# Nanobody substitutions at the surface of an M48 family metallopeptidase

Target, a gammaproteobacterial M48 family metallopeptidase (possibly a single domain): MSGRVADYQSRMEVAPAGVKVQDLGYRWGSCGKGDWLYFHWKTILLPARIAEYVVVHEIAHLHEPHHTPAFWLRVERAMPDYYQRKTWLAEHGIDVEGI

Starting binder, a 126-residue nanobody: QVQLQESGGGLVQAGGSLTLSCAVSGLTDLLILEGWFRQAPGKEREFVAAITVSDGDTYYTDSVKGRFTISRDNAKNTVFLQMNSLKPEDTAVYYCAAQFLVYNPRLRLRILETYWGQGTQVTVSS

Folding the sequences together gives this model.
Amino acid sequence: MSGRVADYQSRMEVAPAGVKVQDLGYRWGSCGKGDWLYFHWKTILLPARIAEYVVVHEIAHLHEPHHTPAFWLRVERAMPDYYQRKTWLAEHGIDVEGI
Amino acid sequence: QVQLQESGGGLVQAGGSLTLSCAVSGLTDLLILEGWFRQAPGKEREFVAAITVSDGDTYYTDSVKGRFTISRDNAKNTVFLQMNSLKPEDTAVYYCAAQFLVYNPRLRLRILETYWGQGTQVTVSS
Repeated sequence: MSGRVADYQSRMEVAPAGVKVQDLGYRWGSCGKGDWLYFHWKTILLPARIAEYVVVHEIAHLHEPHHTPAFWLRVERAMPDYYQRKTWLAEHGIDVEGI
Repeated sequence: QVQLQESGGGLVQAGGSLTLSCAVSGLTDLLILEGWFRQAPGKEREFVAAITVSDGDTYYTDSVKGRFTISRDNAKNTVFLQMNSLKPEDTAVYYCAAQFLVYNPRLRLRILETYWGQGTQVTVSS
């Protein structure tokens, strides 16, 4: 009975103070002052699996502000296939930006 | 469960106007962005317009700038697309879209999730 409650306690998500959507120029997301997350309005144009990665990436910055090994371990823990999604975005993101 | 209901489509002569509306219901998550897309037969879906929920910032594809206006009634969670100076090239099925920050239990994190309406036909005759 208690084991399922303990599983939720191991969850690593830190709640952001707020979320905004705006024009972020060349970036798909940002973690700003006061634990605010920002997402480019064009994320609605991304494939769903890629948009998931953008969010996971920015939530990880609430814990790890820099792209250290600890940051990537956190991303991988949440999303084991993150590298494929990251690679897709690097290769195809500019096609979406051209809209 | 989130549901989007479009209305306002129809047949109109070139140069005419239509207003599309989209009511969003079933909300328990954070709605952050709403928009309109369109798809003509045999063509890919294309972006038309978007509006942010928090600030009301608007974005448009180039072919509709100056002719179309997206707006939102915050109290009713309803988004509108005012379409003026319509052209035969605007003929398409118009889809409402709404983007939420939604908890995903598989990932144990919140993600951006987009919901779509069923579409409303707009036909512009010459």

The starting binder covered target strand residues V19, V21 and F39 and a helical patch comprising W41, T43, I44 and L45, while its CDR3 extended to E13, V55 and I59. All structures and binding effects described here were computed, not measured in a laboratory. Numbering is sequential along each chain and follows no antibody scheme. Each design was built from, and compared with, the best so far, termed the working design. All substitutions were in the binder.

## 1. Positions 59 and 108

Y to E at position 59 (CDR2) was combined with R to Q at position 108 (CDR3). Y59 had hydrogen-bonded to the backbone of target D23 and rested on W41, while R108 lay against target R11. The variant was predicted to lose much of its affinity. No reliable binding mode emerged. A carboxylate near target D23 may have been unfavorable, but the two effects could not be separated.

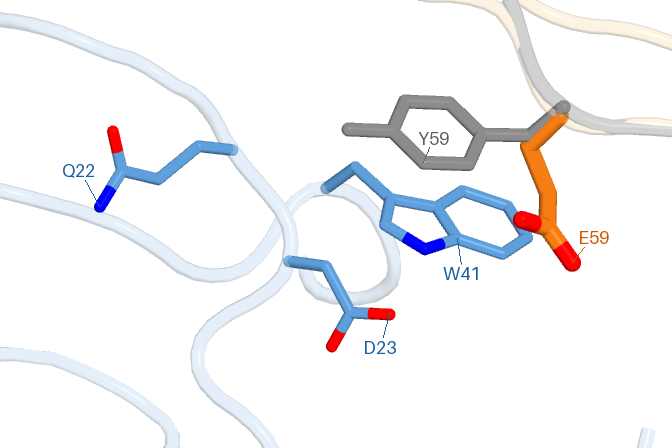
Y to E at position 59 on the earlier pose, with the old side chain gray, the new one orange, and target Q22, D23 and W41 blue. In every panel, a dashed line is a polar contact in that particular model; only those that persist from model to model count as bonds in the text.

## 2. Positions 103 and 112

This design carried Y to D at position 103 and L to R at position 112, both in CDR3. Y103 had grazed target E13, and L112 had contacted target F39, T43 and V55. Predicted binding was greatly diminished, and the binder could not be placed with confidence. Either a charge in that largely nonpolar site or an acid near target E13 could have been responsible.

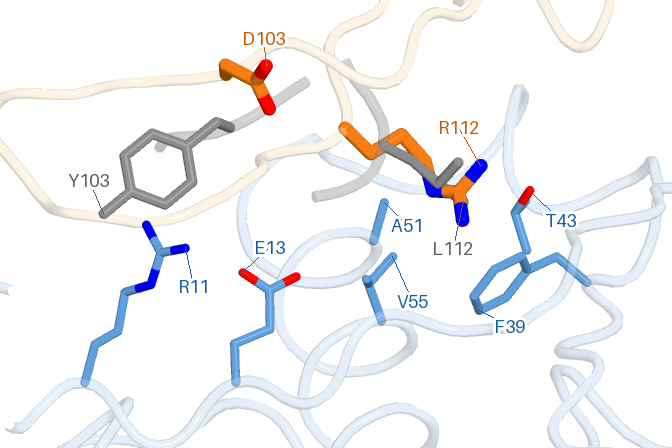
L to R at position 112 and Y to D at position 103 on the earlier pose, with target E13, F39, T43 and V55.

## 3. Position 59

Y to V at position 59 alone removed the tyrosine that met target D23 and W41. The binder was expected to bind far worse, again without a dependable pose. Valine is short and has no hydroxyl, so it probably could replace neither the ring's packing nor its hydrogen bond.

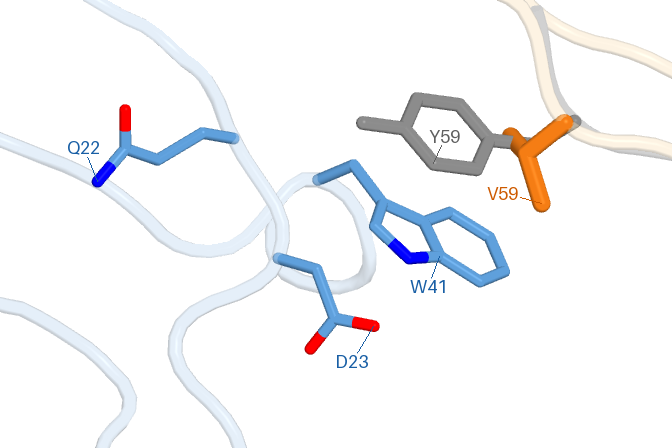
Y to V at position 59, beside target Q22, D23 and W41.

## 4. Positions 32 and 110

I to V at position 32 (CDR1) accompanied R to I at position 110 (CDR3). I32 had touched target V21, and R110 had formed a salt bridge with target E13. Modelled affinity rose, and this became the working design.

V32 retained its contact, I110 only brushed target P16, V55 and I59, and binder L109 lost contact with target E13. A nonpolar residue may have suited the surroundings of position 110, although these sparse contacts did not explain the gain.

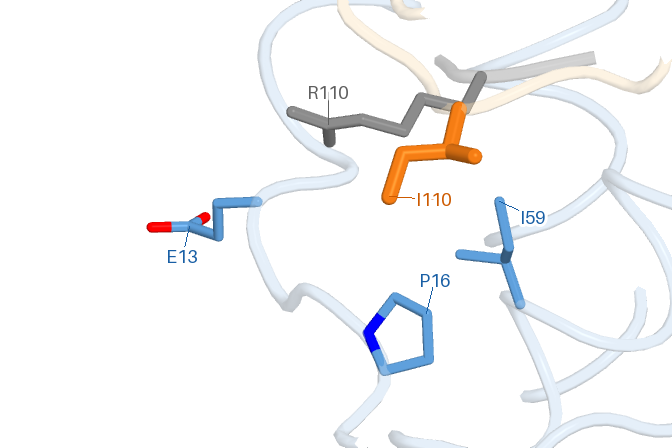
R to I at position 110, with target E13, P16 and I59.

## 5. Positions 33 and 114

L to M at position 33 (CDR1) was tried with T to P at position 114 (CDR3). L33 had sat among target V21, W41 and I44, and T114 against I44. Binding dropped in the prediction. M33 kept all three partners, whereas P114 met target A48 instead of I44. Methionine's flexibility or proline's backbone constraint may have carried the cost.

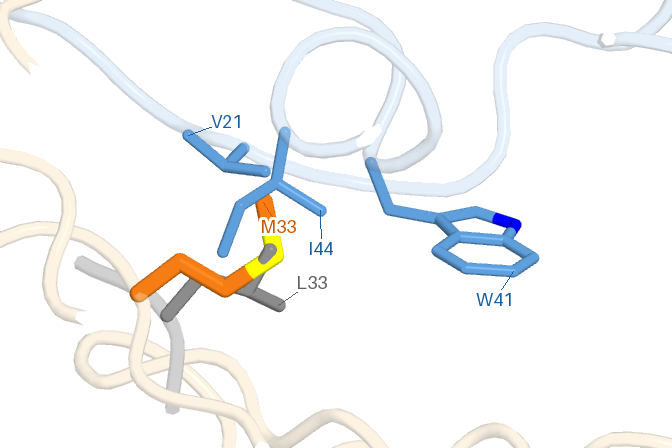
L to M at position 33, among target V21, W41 and I44.

## 6. Positions 33 and 50

L to I at position 33 was paired with A to P at position 50 (CDR2). Both original residues had touched target W41, and L33 also V21 and I44. This variant was computed to lose affinity. P50 still met W41, but I33 no longer reached I44, and binder framework residue F47 lost target I99. Either substitution might have disturbed the fit of this hydrophobic cluster.

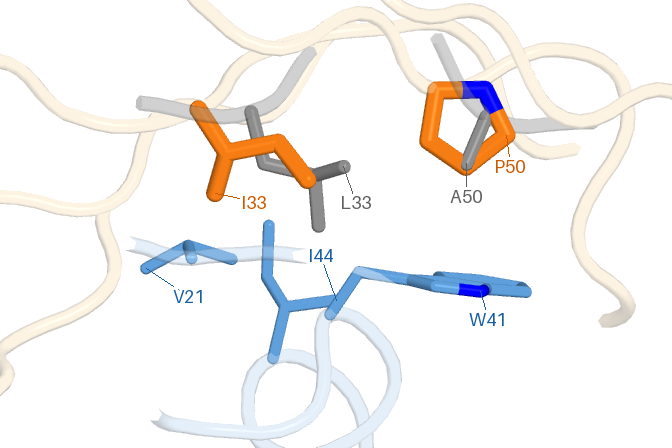
L to I at position 33 and A to P at position 50, near target V21, W41 and I44.

## 7. Positions 59 and 101

Y to L at position 59 and L to M at position 101 (CDR3) were examined together. Y59 had lain on target D23 and W41, and L101 on target V19. Modelled binding was sharply diminished, with no trustworthy pose. Given design 3, loss of the tyrosine was the likelier cause.

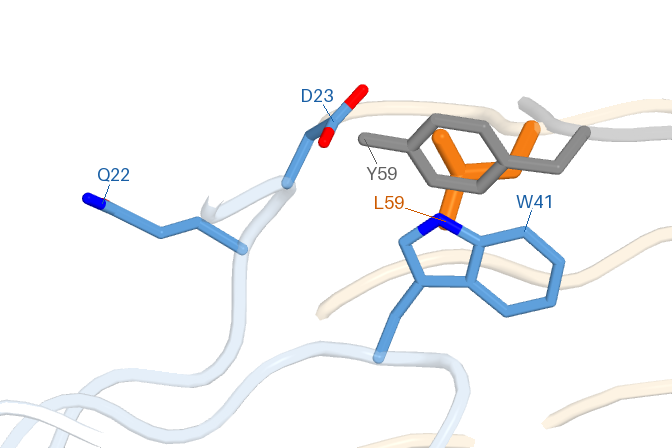
Y to L at position 59, with target Q22, D23 and W41.

## 8. Position 107

L to W at position 107 replaced a CDR3 residue that had no persistent target contact in the working design. The binder was predicted to bind about as well as before. W107 lay against target E52, A78 and M79 and hydrogen-bonded to the A78 backbone. These added contacts brought no evident benefit, and L107 was retained.

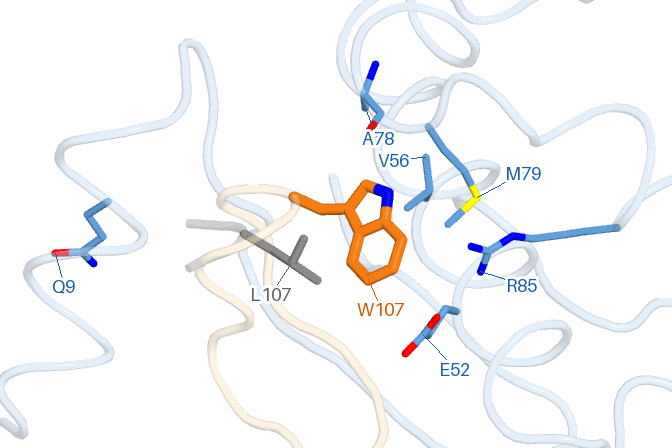
L to W at position 107, with target E52, A78 and M79.

## 9. Positions 101 and 109

CDR3 was modified by L to F at position 101 and L to R at position 109. L101 had contacted target V19, and L109 target V56 and I59. Predicted affinity rose markedly, and both substitutions entered the working design.

F101 spanned target V19 and F39. R109 formed a salt bridge with target E52, hydrogen-bonded to the A78 backbone and touched M79, although it lay near the like-charged R85. Binder I110 also settled against target V55 and I59. Fuller hydrophobic packing and a new polar anchor plausibly contributed, but neither substitution was tested alone.

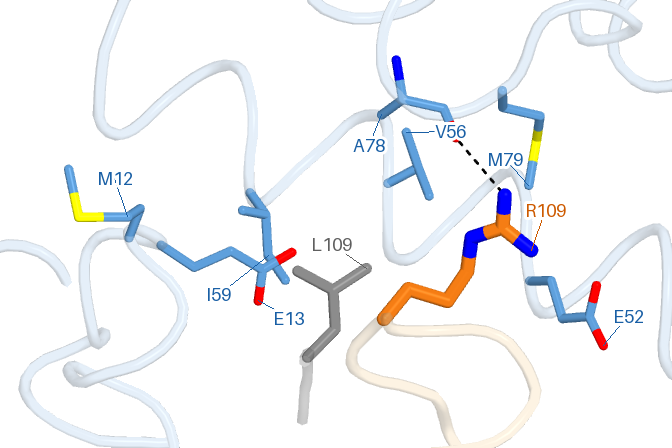
L to R at position 109, with target E52, V56, I59, A78 and M79.

## 10. Positions 53 and 102

V to I at position 53 (CDR2) was tried with V to S at position 102 (CDR3). V53 had no lasting target contact, while V102 had touched target R4. Computed binding dropped steeply. Neither new residue held a contact and the pose shifted, separating binder L33 from target W41, Y103 from target Y8, and R109 from target E52. The original valines may have helped to position their loops.

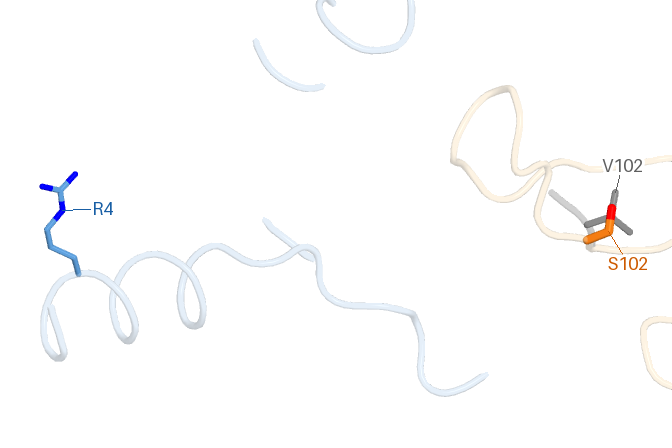
V to S at position 102, with target R4.

## 11. Positions 30 and 52

This design combined L to Y at position 30 (CDR1) with T to S at position 52 (CDR2). L30 had contacted target V19, and T52 target V21. The variant was expected to keep roughly the same affinity, and was not carried forward.

Y30 met target R4, S52 hydrogen-bonded to the target V21 backbone, and binder V102 and Y103 gained contacts at the target's N-terminus. Binder Y59 lost target D23, so gains and losses may have balanced.

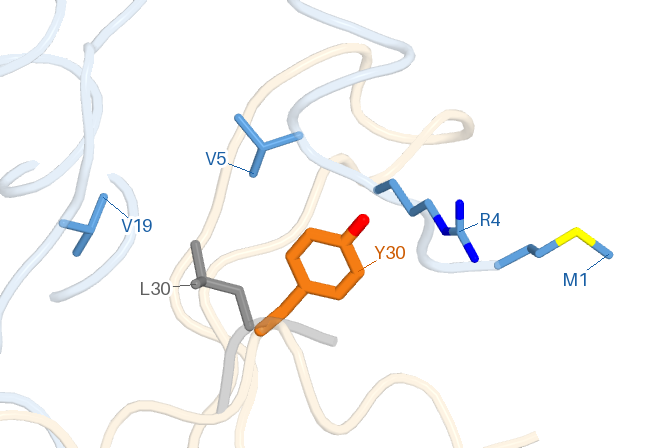
L to Y at position 30, with target M1, R4, V5 and V19.

## 12. Position 107

L to G at position 107 removed a side chain that only skimmed target E52. Predicted binding was diminished. G107 made no stable contact, binder R109 lost target A78 and M79, and Y103 lost target Y8. Since tryptophan had been tolerated earlier, glycine probably acted by loosening the loop.

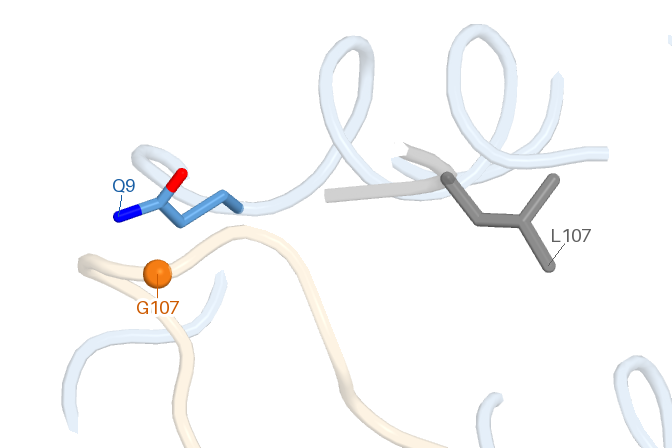
L to G at position 107, with the old binder laid onto the new pose and target Q9 shown.

## 13. Position 101

F to W at position 101 enlarged the ring resting on target V19 and F39. The modelled binder bound about equally well, and F101 was kept. W101 additionally reached target V5, L37 and V55, and nearby CDR3 residues engaged the target's N-terminus, but binder I110 lost V55. The site apparently accommodated either aromatic ring.

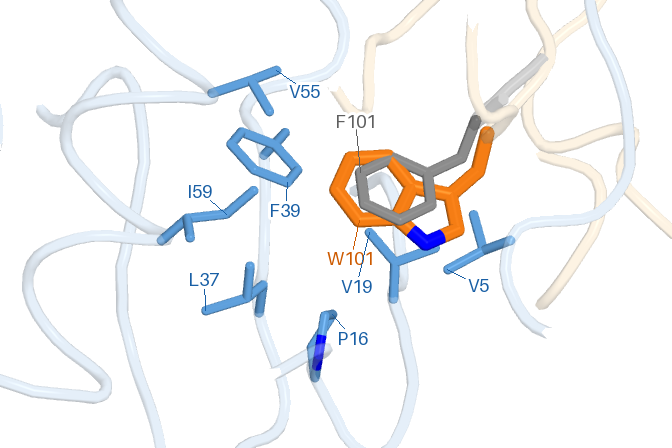
F to W at position 101, among target V5, V19, L37, F39 and V55.

## 14. Positions 27 and 103

The binder received L to S at position 27 (CDR1) and Y to I at position 103. L27 had touched target R4, and Y103 target Y8 and R11. Computed affinity fell. S27 held no contact, I103 moved to target P16, and in the altered pose binder R109 lost target E52, A78 and M79. Loss of that anchor may explain the decline, whichever substitution caused it.

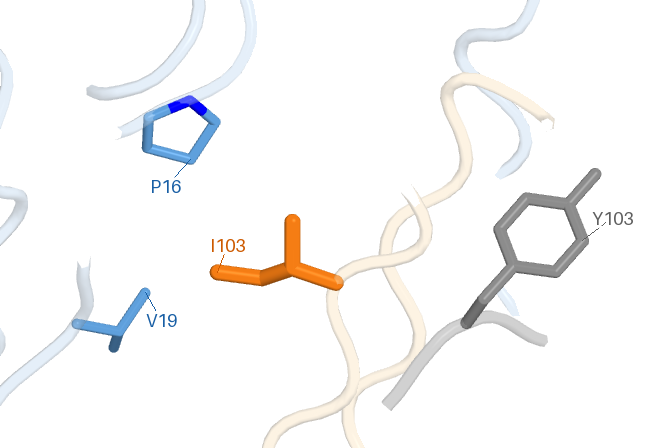
Y to I at position 103, with the old binder laid onto the new pose and target P16 and V19 shown.

## 15. Position 33

L to F at position 33 was tried alone, where leucine had nestled among target V21, W41 and I44. Binding dropped severely in the model. F33 touched the same residues, so the contacts did not account for the result. Together with designs 5 and 6, it suggested that leucine's shape mattered beyond its hydrophobicity.

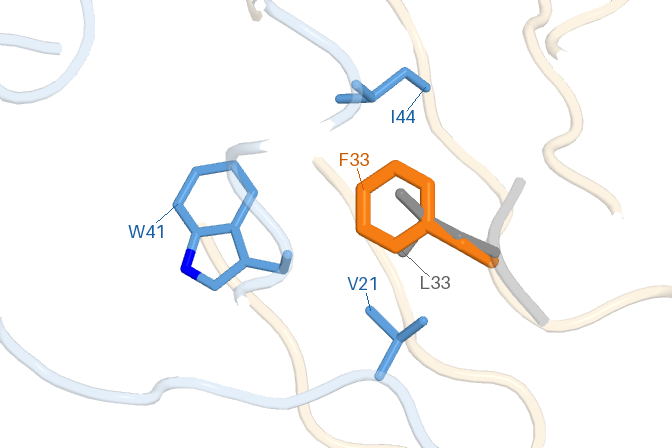
L to F at position 33, among target V21, W41 and I44.

## 16. Positions 32 and 50

V to W at position 32 was combined with A to W at position 50. V32 had contacted target V21, and A50 target W41. The variant was predicted to suffer a large loss of affinity, and no credible complex was obtained. One or both bulky rings probably crowded this closely packed region.

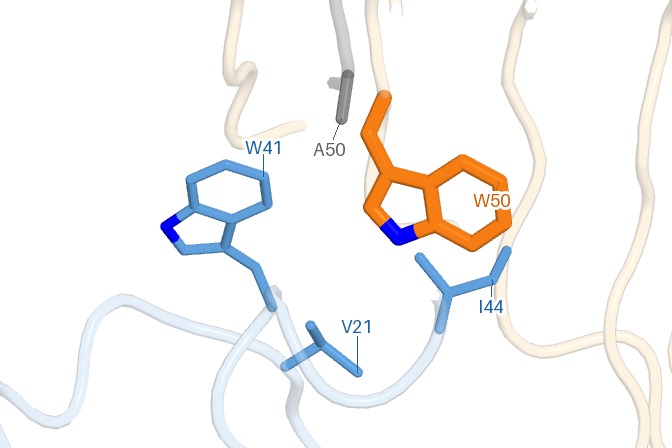
A to W at position 50, with target V21, W41 and I44.

## 17. Positions 31 and 112

L to P at position 31 (CDR1) was examined with L to N at position 112. L31 had no consistent target contact, whereas L112 had rested on target F39 and V55. Expected binding was diminished. P31 remained unengaged, N112 only grazed target A51 and V55, and the binder shifted so that L33 and T52 left target V21. A polar amide probably suited the site poorly, though the proline may also have distorted CDR1.

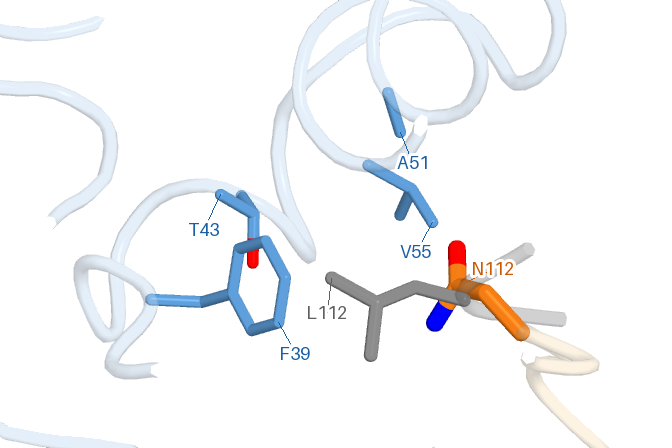
L to N at position 112, with target F39, T43, A51 and V55.

## 18. Position 112

L to Y at position 112 alone replaced the leucine lying on target F39 and V55. The binder was computed to bind far worse. Y112 hydrogen-bonded to target T43 and touched A51 and V55, but no longer F39. The pose moved, parting binder L33 from target W41 and R109 from target E52. As the designs with arginine and asparagine also suggested, this site seemed to prefer a compact, nonpolar side chain.

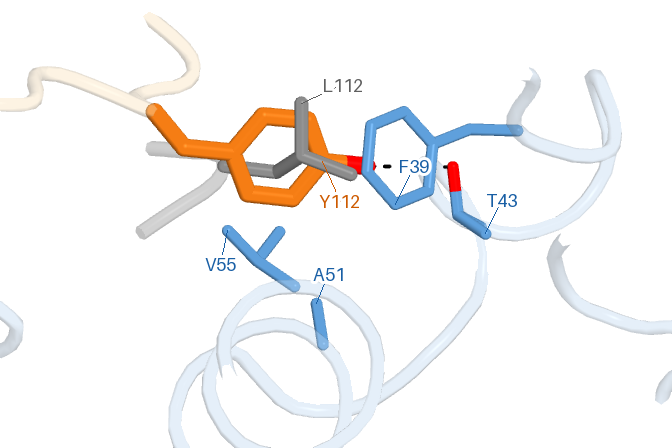
L to Y at position 112, with target F39, T43, A51 and V55.

## 19. Position 110

The binder was modified by I to Y at position 110, where isoleucine had contacted target Y8, V55 and I59. Predicted affinity rose, and this became the working design. Y110 kept I59 and extended over target A15 and P16, while binder Y103 lost target Y8 and R109 lost target M79. The broad ring probably covered the nonpolar surface between loop and helix better than isoleucine had.

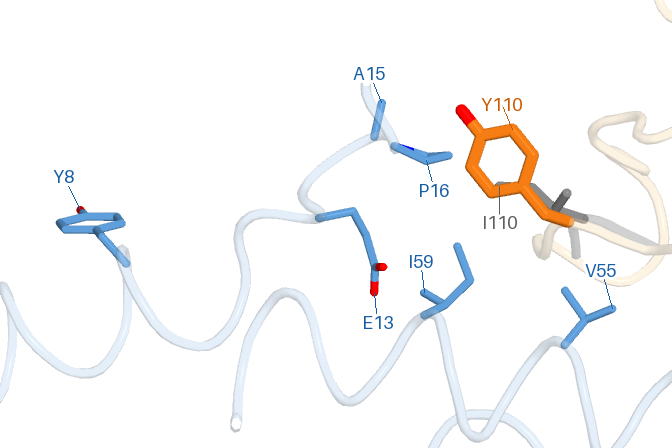
I to Y at position 110, with target Y8, A15, P16, V55 and I59.

## Final design and preferences of the target

Design 19 was the best overall, with a confidently modelled interface and much stronger predicted binding than the starting binder. It differed from the start in carrying V32, F101, R109 and Y110.

Final sequence: QVQLQESGGGLVQAGGSLTLSCAVSGLTDLLVLEGWFRQAPGKEREFVAAITVSDGDTYYTDSVKGRFTISRDNAKNTVFLQMNSLKPEDTAVYYCAAQFFVYNPRLRRYILETYWGQGTQVTVSS

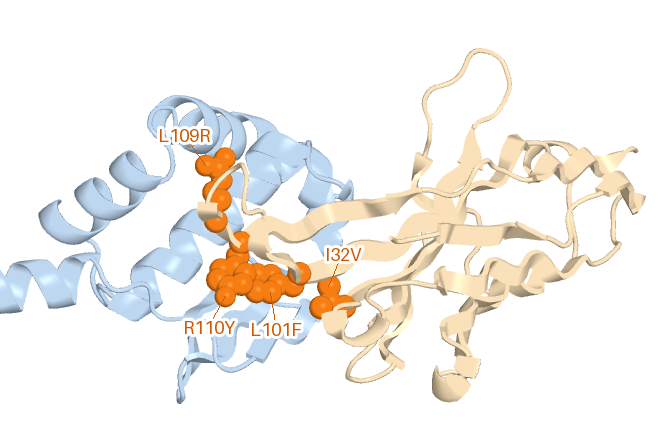
The final complex, with the target pale blue, the binder pale orange, and side chains differing from the start as orange spheres.

The predictions favored close hydrophobic packing around target V21, W41, I44 and L45, supplied by binder L33, the small V32 and A50, and Y59. Framework F37 and F47 also contributed contacts but were never varied, nor was Q99, which hydrogen-bonded to target T43. In CDR3, they favored an aromatic ring at 101 over target V19 and F39, tyrosine at 110 against A15, P16 and I59, and leucine at 112 on F39 and V55. Arginine at 109 provided a polar anchor to target E52 and A78, although its benefit was seen only together with F101.

The predictions argued against replacing binder L33, Y59 or L112, introducing glycine at 107, or enlarging both 32 and 50. Additional contacts did not by themselves improve predicted binding, and substitutions that shifted the pose and broke the salt bridge between binder R109 and target E52 were consistently disfavored.